User: What surface does this 80-residue minibinder cover on its target, an antitoxin Xre/MbcA/ParS-like toxin-binding domain-containing protein from Pseudomonadota?

Target: MTENFAVQYSKVLKRATQVLGSREAAERWMAAPALGLERRRPIDMLSNAEDLEVLETFLGRIEYGVYH

Starting binder: PEELVRRIRGLVRELLKNAGSDPAKVEKLKREIKRLQRELKRVAEGEPEELKQKIFEQIKQFAILVEDATGEELENFLPQ

A model of the two together, with the target as the first chain:
Amino acid sequence: MTENFAVQYSKVLKRATQVLGSREAAERWMAAPALGLERRRPIDMLSNAEDLEVLETFLGRIEYGVYH
Amino acid sequence: PEELVRRIRGLVRELLKNAGSDPAKVEKLKREIKRLQRELKRVAEGEPEELKQKIFEQIKQFAILVEDATGEELENFLPQ
């Protein structure tokens, strides 16, 4: 595990908590395969910039949907 | 349709919060979300096409989140 994993986990978890409404939801999302991420787990997507951008795009689509 | 979308968003967030710990509450929330999404689809038919498509995309986003959290497909909520 790189020293960057803990930093990226914390950043993504904080964003996901804000978007999904609770830490419990965010932690579960991080650990589970997601249809919108080609069934990858977000926790497995923290090691490169391309995957981090995919995660942010996914969360942004949820956050900035109609009537947000 | 605005009130329906906001109501559903709240229920989805509540469902996601309880998904690992309270299966009875999750099942109740899933039924309510399905009911409201059917009503939202019906109401959205009366909106301009641009807004209707945005509403359907939002329904799809909510359905994906619920399916990921519960392992059960939300029937009739994903456009093909």

Advisor: Binder helix 1 lies along target V19 to R28 and reaches V66 and Y67. Helix 3 covers a largely nonpolar patch including target L35, F58 and I62. All structures and outcomes here come from computation, not measurement.

User: Binder A19 in helix 1 rests against target R28, and K54 in helix 3 against target V66. Would the A19T+K54M mutant bind less well than the start?

Advisor: Yes, less well, by prediction. T19 makes a backbone hydrogen bond to target R28 and M54 still meets V66, so the contacts leave the decline unexplained.

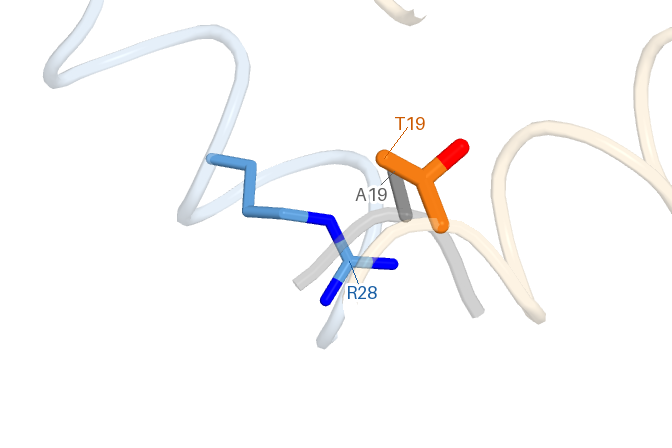
A19T beside target R28, with the old side chain gray, the new one orange and target residues blue. The close-ups each come from a single predicted structure, whose polar contacts are dashed; the text counts only contacts that most of the models share.

User: Binder L16 in helix 1 touches target L20 and bonds through its backbone to R28; L51 in helix 3 grazes target V66 and Y67. Might L16F+L51I bind more poorly?

Advisor: Yes, far poorer binding is expected. F16 keeps those contacts, but binder K17 loses target S22 and binder L65 loses target L20. The larger ring may displace its neighbours.

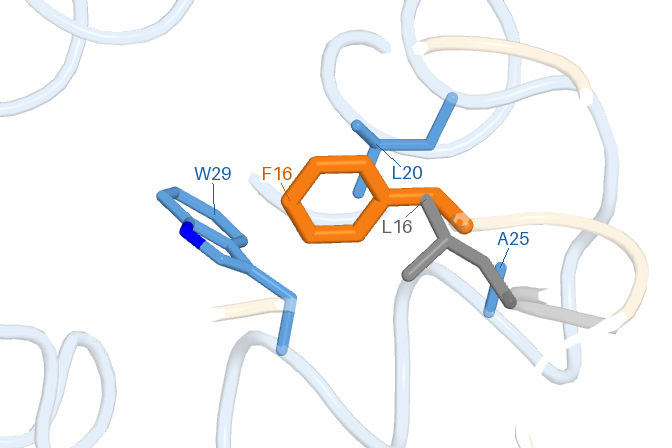
L16F with target L20, A25 and W29.

User: Binder A19 meets target R28, while Q61 in helix 3 skims target R61. Can A19L+Q61M be regarded as beneficial?

Advisor: No, it is predicted to be inconsequential. L19 stays against target R28 and M61 reaches F58, R61 and I62. Binder K60 also nears target R61, so repulsion may offset the added packing.

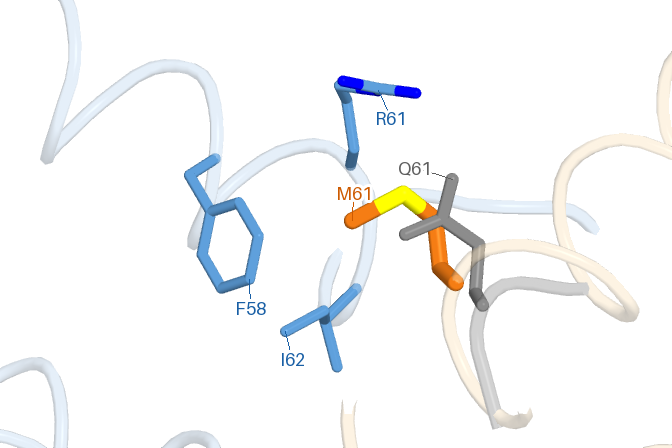
Q61M with target F58, R61 and I62.

User: Binder R13 in helix 1 hydrogen-bonds to the target's V19 backbone and touches L20 and G21; I64 in helix 3 brushes target L35 and G36. Would binding be better or worse after R13E+I64V?

Advisor: Far worse in the prediction, with no reliable placement. Glutamate cannot donate arginine's hydrogen bond, which may contribute.

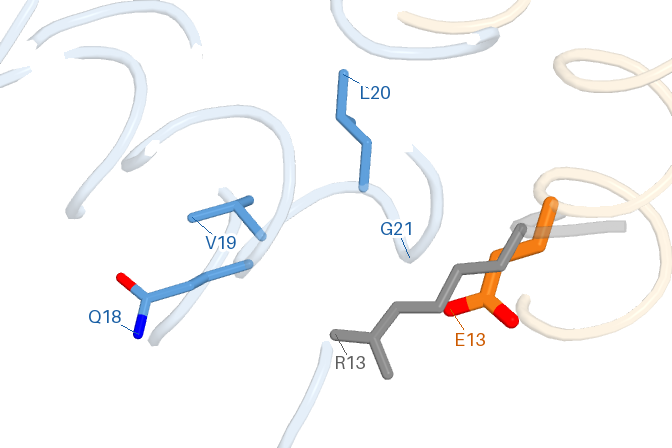
R13E with target Q18, V19, L20 and G21.

User: Binder L16 meets target L20, and D68 in helix 3 contacts target A34 and L35, hydrogen-bonding to the latter's backbone. What is the expected outcome of L16W+D68M?

Advisor: Binding is likely much impaired, and the pose is uncertain. Tryptophan may be too bulky, and methionine cannot reproduce aspartate's bond.

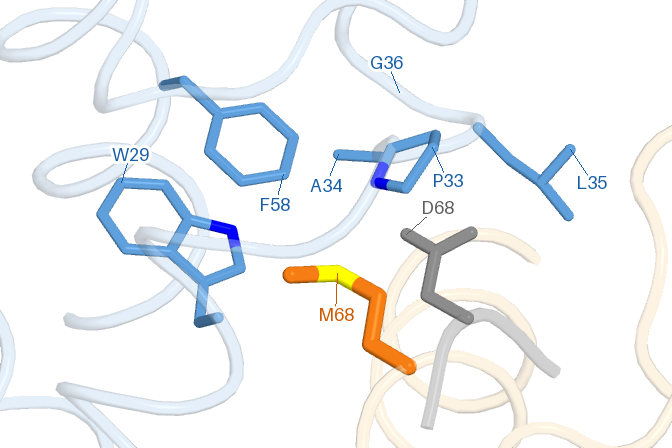
D68M with target residues including A34, L35 and G36.

User: Binder E57 in helix 3 lightly touches target R61, while L16 sits against target L20. Will L16K+E57D engage the target more strongly?

Advisor: No, far less strongly, as modelled. No dependable pose emerges. Lysine probably suits the nonpolar contact poorly, though shortening E57 could also matter.

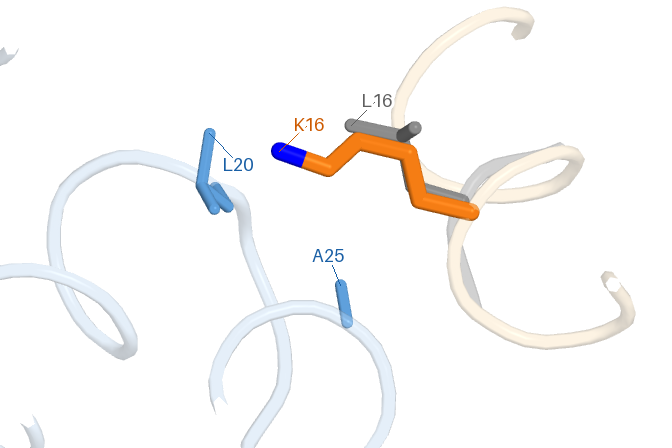
L16K laid onto the earlier design's pose, near target L20 and A25.

User: Binder R13 bonds to target V19, and loop residue G20 grazes target R28. Would R13K+G20E bind less well than the start?

Advisor: No, it should bind about as well. K13 touches target G21 without the hydrogen bond, and E20 meets target R28. Perhaps positive charge suffices at 13, or E20 compensates.

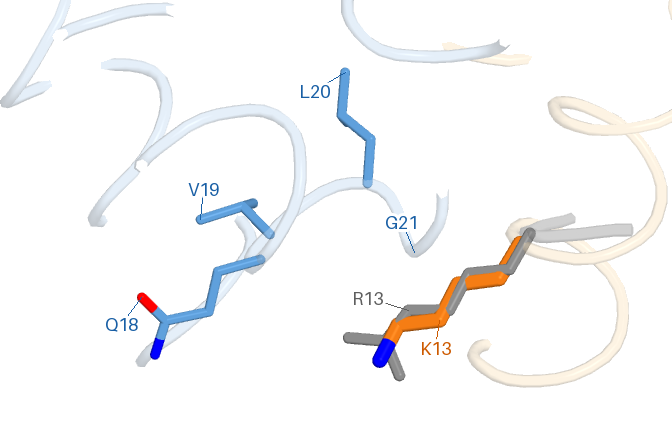
R13K with target Q18, V19, L20 and G21.

User: With binder A19 against target R28 and binder E57 just reaching target R61, might A19R+E57D bind more poorly?

Advisor: Yes, much poorer binding is expected, without a trustworthy pose. R19 may repel target R28, but both mutants containing E57D fare badly, so either replacement could be responsible.

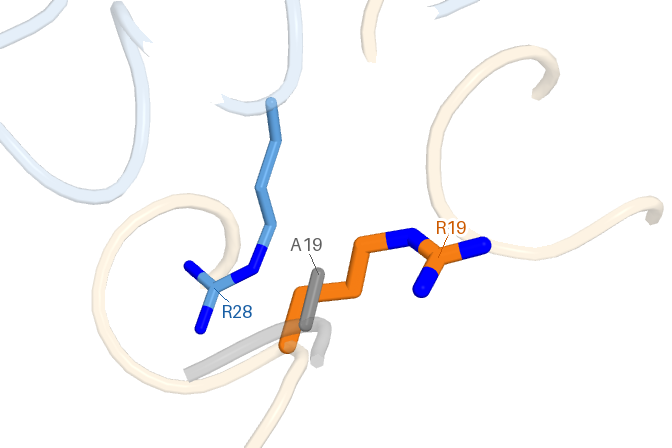
A19R beside target R28.

User: In helix 3, binder Q61 skims target R61 and E67 lies against target L35. Can Q61I+E67A be regarded as beneficial?

Advisor: Yes, the predicted benefit is large, making this the best design so far. I61 packs against target R61 and I62, while A67 hardly reaches L35 and binder L65 leaves target L20. Nonpolar packing at 61 may help, but the methionine mutant added that without gain, so isoleucine's shape or removing E67's charge may matter.

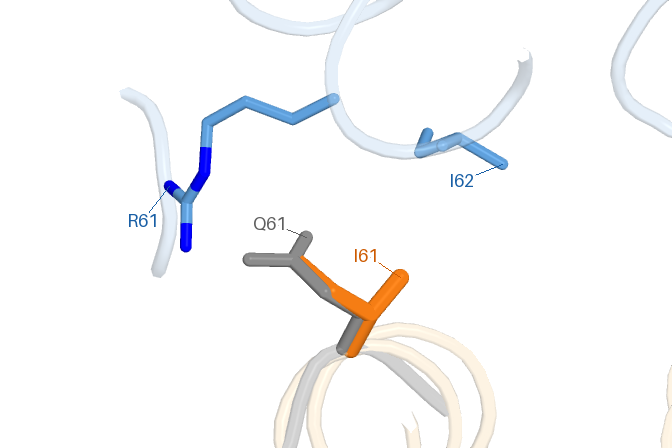
Q61I with target R61 and I62.

User: Both replacements carry forward. Binder P1, in the terminal loop, brushes target Y67, and N18 in helix 1 brushes target R28. Is binding better or worse after P1V+N18Y?

Advisor: Neither, it should be similar. V1 settles against target Y67 as binder V5 loses it, Y18 has no lasting contact, and binder R9 switches backbone partners. Gains and losses seem to cancel.

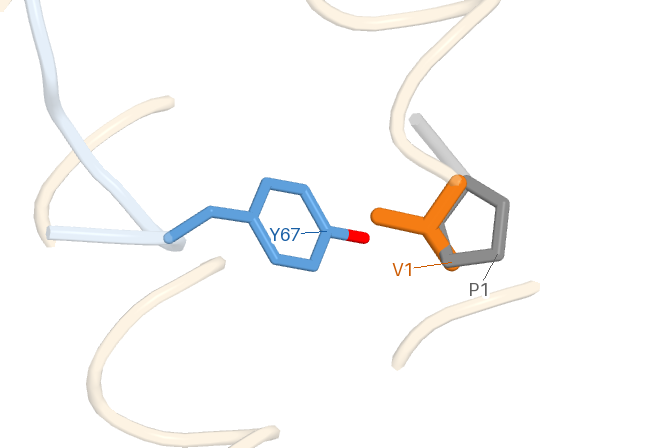
P1V near target Y67, with the old binder laid onto the new pose.

User: Binder E2 in helix 1 contacts target Y67, and L65 in helix 3 contacts target I62. What is expected of E2V+L65W?

Advisor: Binding is likely much impaired. V2 retains target Y67 and W65 reaches L20, W29, F58, L59 and I62, but binder R13 and K17 lose their packing. The ring may wedge helix 1 away.

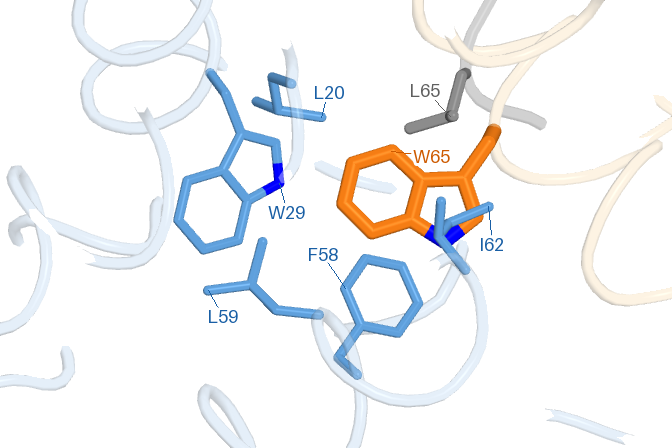
L65W with target L20, W29, F58, L59 and I62.

User: Binder E57 now forms a salt bridge with target R61, and D68 bonds to target L35. Will E57L+D68S strengthen engagement?

Advisor: No, predicted binding is far weaker, with no reliable pose. Leucine cannot form the bridge and serine may not reach the backbone; either could explain it.

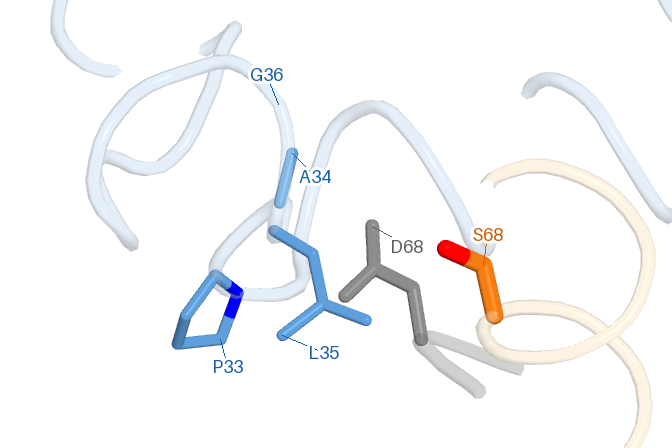
D68S with target P33, A34, L35 and G36.

User: Binder R9 in helix 1 bonds to the target backbone at V66 and Y67; loop residue L74 grazes target L35. Would R9L+L74F bind less well than the best design so far?

Advisor: No, about as well, by prediction. L9 only brushes target I62, while F74 meets target L35 and binder V5 gains target V66. The hydrogen bonds appear dispensable or offset by packing.

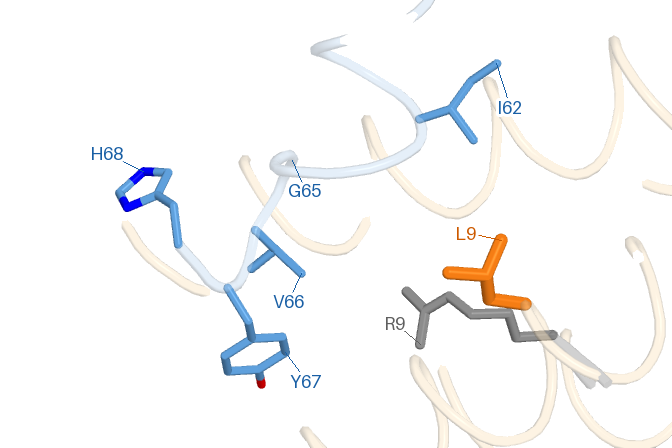
R9L with target residues including I62, V66 and Y67.

User: Binder E2 touches target Y67, and I61 touches target R61 and I62. Might E2D+I61K bind more poorly?

Advisor: Yes, far poorer binding is expected, and placement is uncertain. Lysine plausibly trades nonpolar packing for repulsion from target R61, though E2D may contribute.

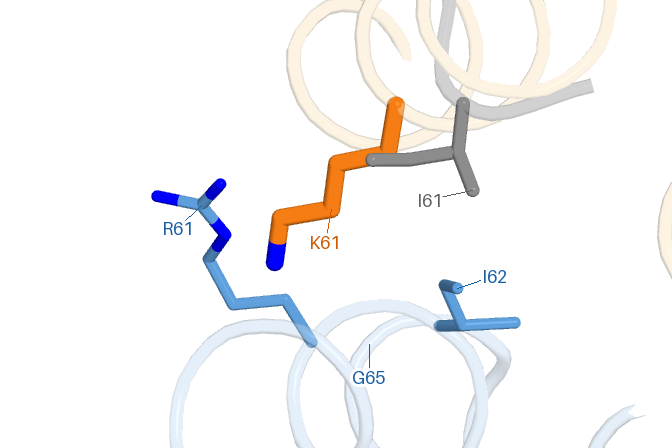
I61K with target R61, I62 and G65.

User: Binder K25 in helix 2 has no persistent target contact, and I64 skims target L35, G36 and F58. Is K25L+I64M beneficial?

Advisor: Yes, it is predicted to help and becomes the best design so far. M64 nestles against target L35 and G36. Binder Q58 gains a bond to target R61's backbone, while R9 loses those to target V66 and Y67. L25 makes no steady contact, so methionine's flexible reach is the likelier cause, though it is not tested alone.

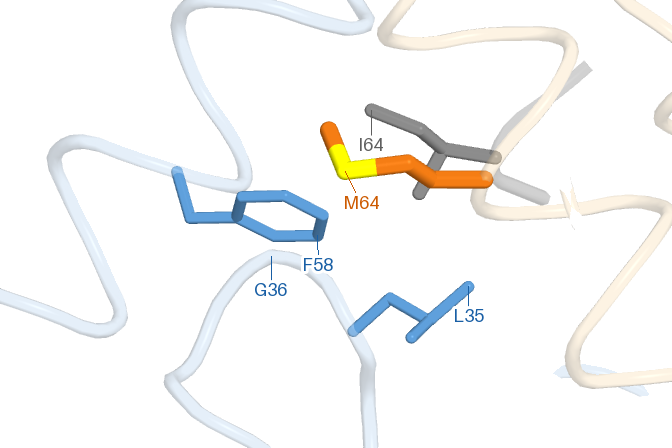
I64M with target L35, G36 and F58.

User: In that design, binder D68 holds target A34 and L35, and L74 now rests on L35 too. Is binding better or worse after D68E+L74I?

Advisor: Far worse, as computed. Both keep their contacts, including the hydrogen bond, though binder L65 loses target F58. That hardly explains so large a drop; side-chain length or branching may be critical.

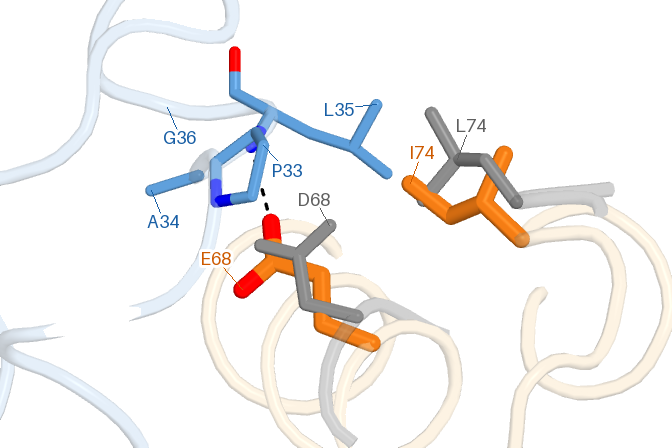
D68E+L74I with target P33, A34, L35 and G36.

User: Binder E2 meets target Y67; Q58 in helix 3 touches target V66 and bonds to its backbone and R61's. What is expected of E2M+Q58S?

Advisor: Binding is likely comparable. S58 only grazes target G65 and V66, while M2 covers V66 and Y67, possibly compensating.

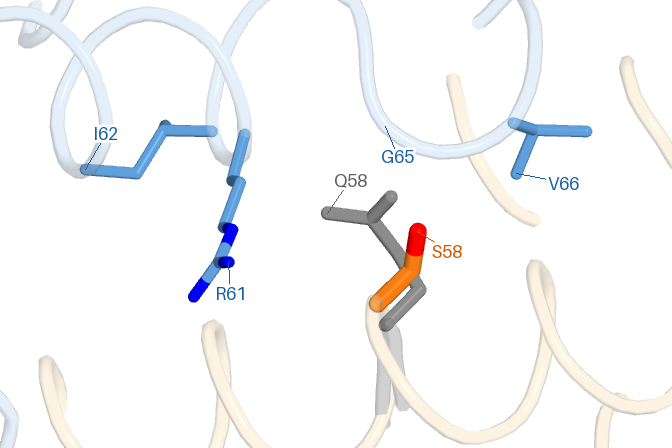
Q58S with target R61, I62, G65 and V66.

User: Binder M64 covers target L35 and G36, with binder L74 also against L35. Will M64A+L74A engage more strongly?

Advisor: No, less strongly in the prediction. A64 keeps only target L35, which A74 scarcely reaches. Alanines probably cover too little of this loop.

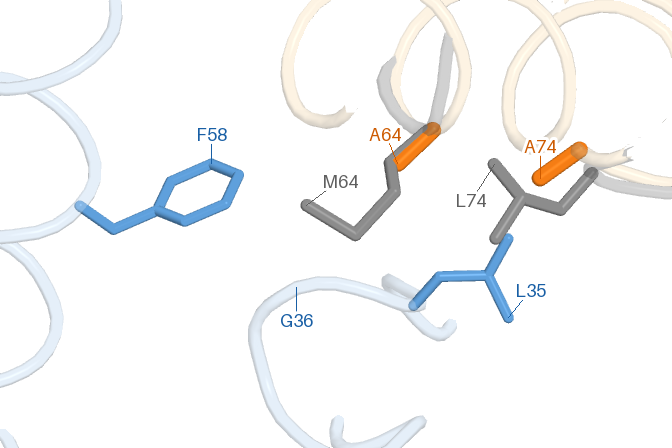
M64A+L74A with target L35, G36 and F58.

User: Which design is best overall?

Advisor: The one carrying K25L+Q61I+I64M+E67A, predicted to bind far better than the start: PEELVRRIRGLVRELLKNAGSDPALVEKLKREIKRLQRELKRVAEGEPEELKQKIFEQIKIFAMLVADATGEELENFLPQ

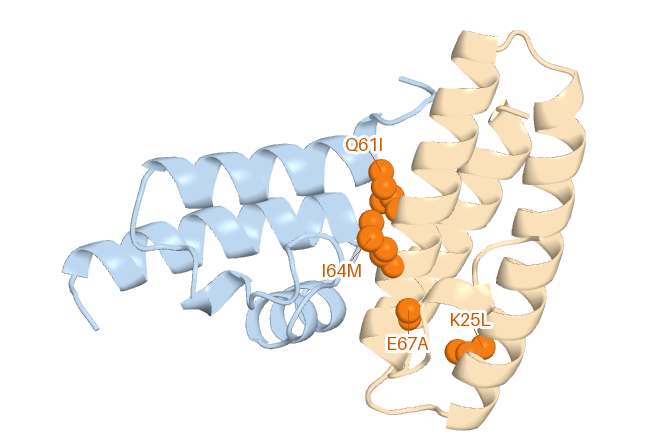
The final complex, with the target pale blue, the binder pale orange and side chains differing from the start as orange spheres.

User: What does this target want from a binder?

Advisor: The predictions favor medium-sized nonpolar side chains: binder L16 on target L20, I61 and L65 around target I62, and M64 and L74 on target L35. Around these, they favor a positive residue at binder position 13, glutamate at 57 facing target R61, and aspartate at 68 for target L35's backbone. Binder positions 9 and 58 seem more tolerant.

Because replacements come in pairs, individual roles remain inferences. Still, the predictions argue against aromatic bulk at binder positions 16 and 65, positive charge at 16, 19 and 61, trimming both 64 and 74, and replacing D68, even with glutamate.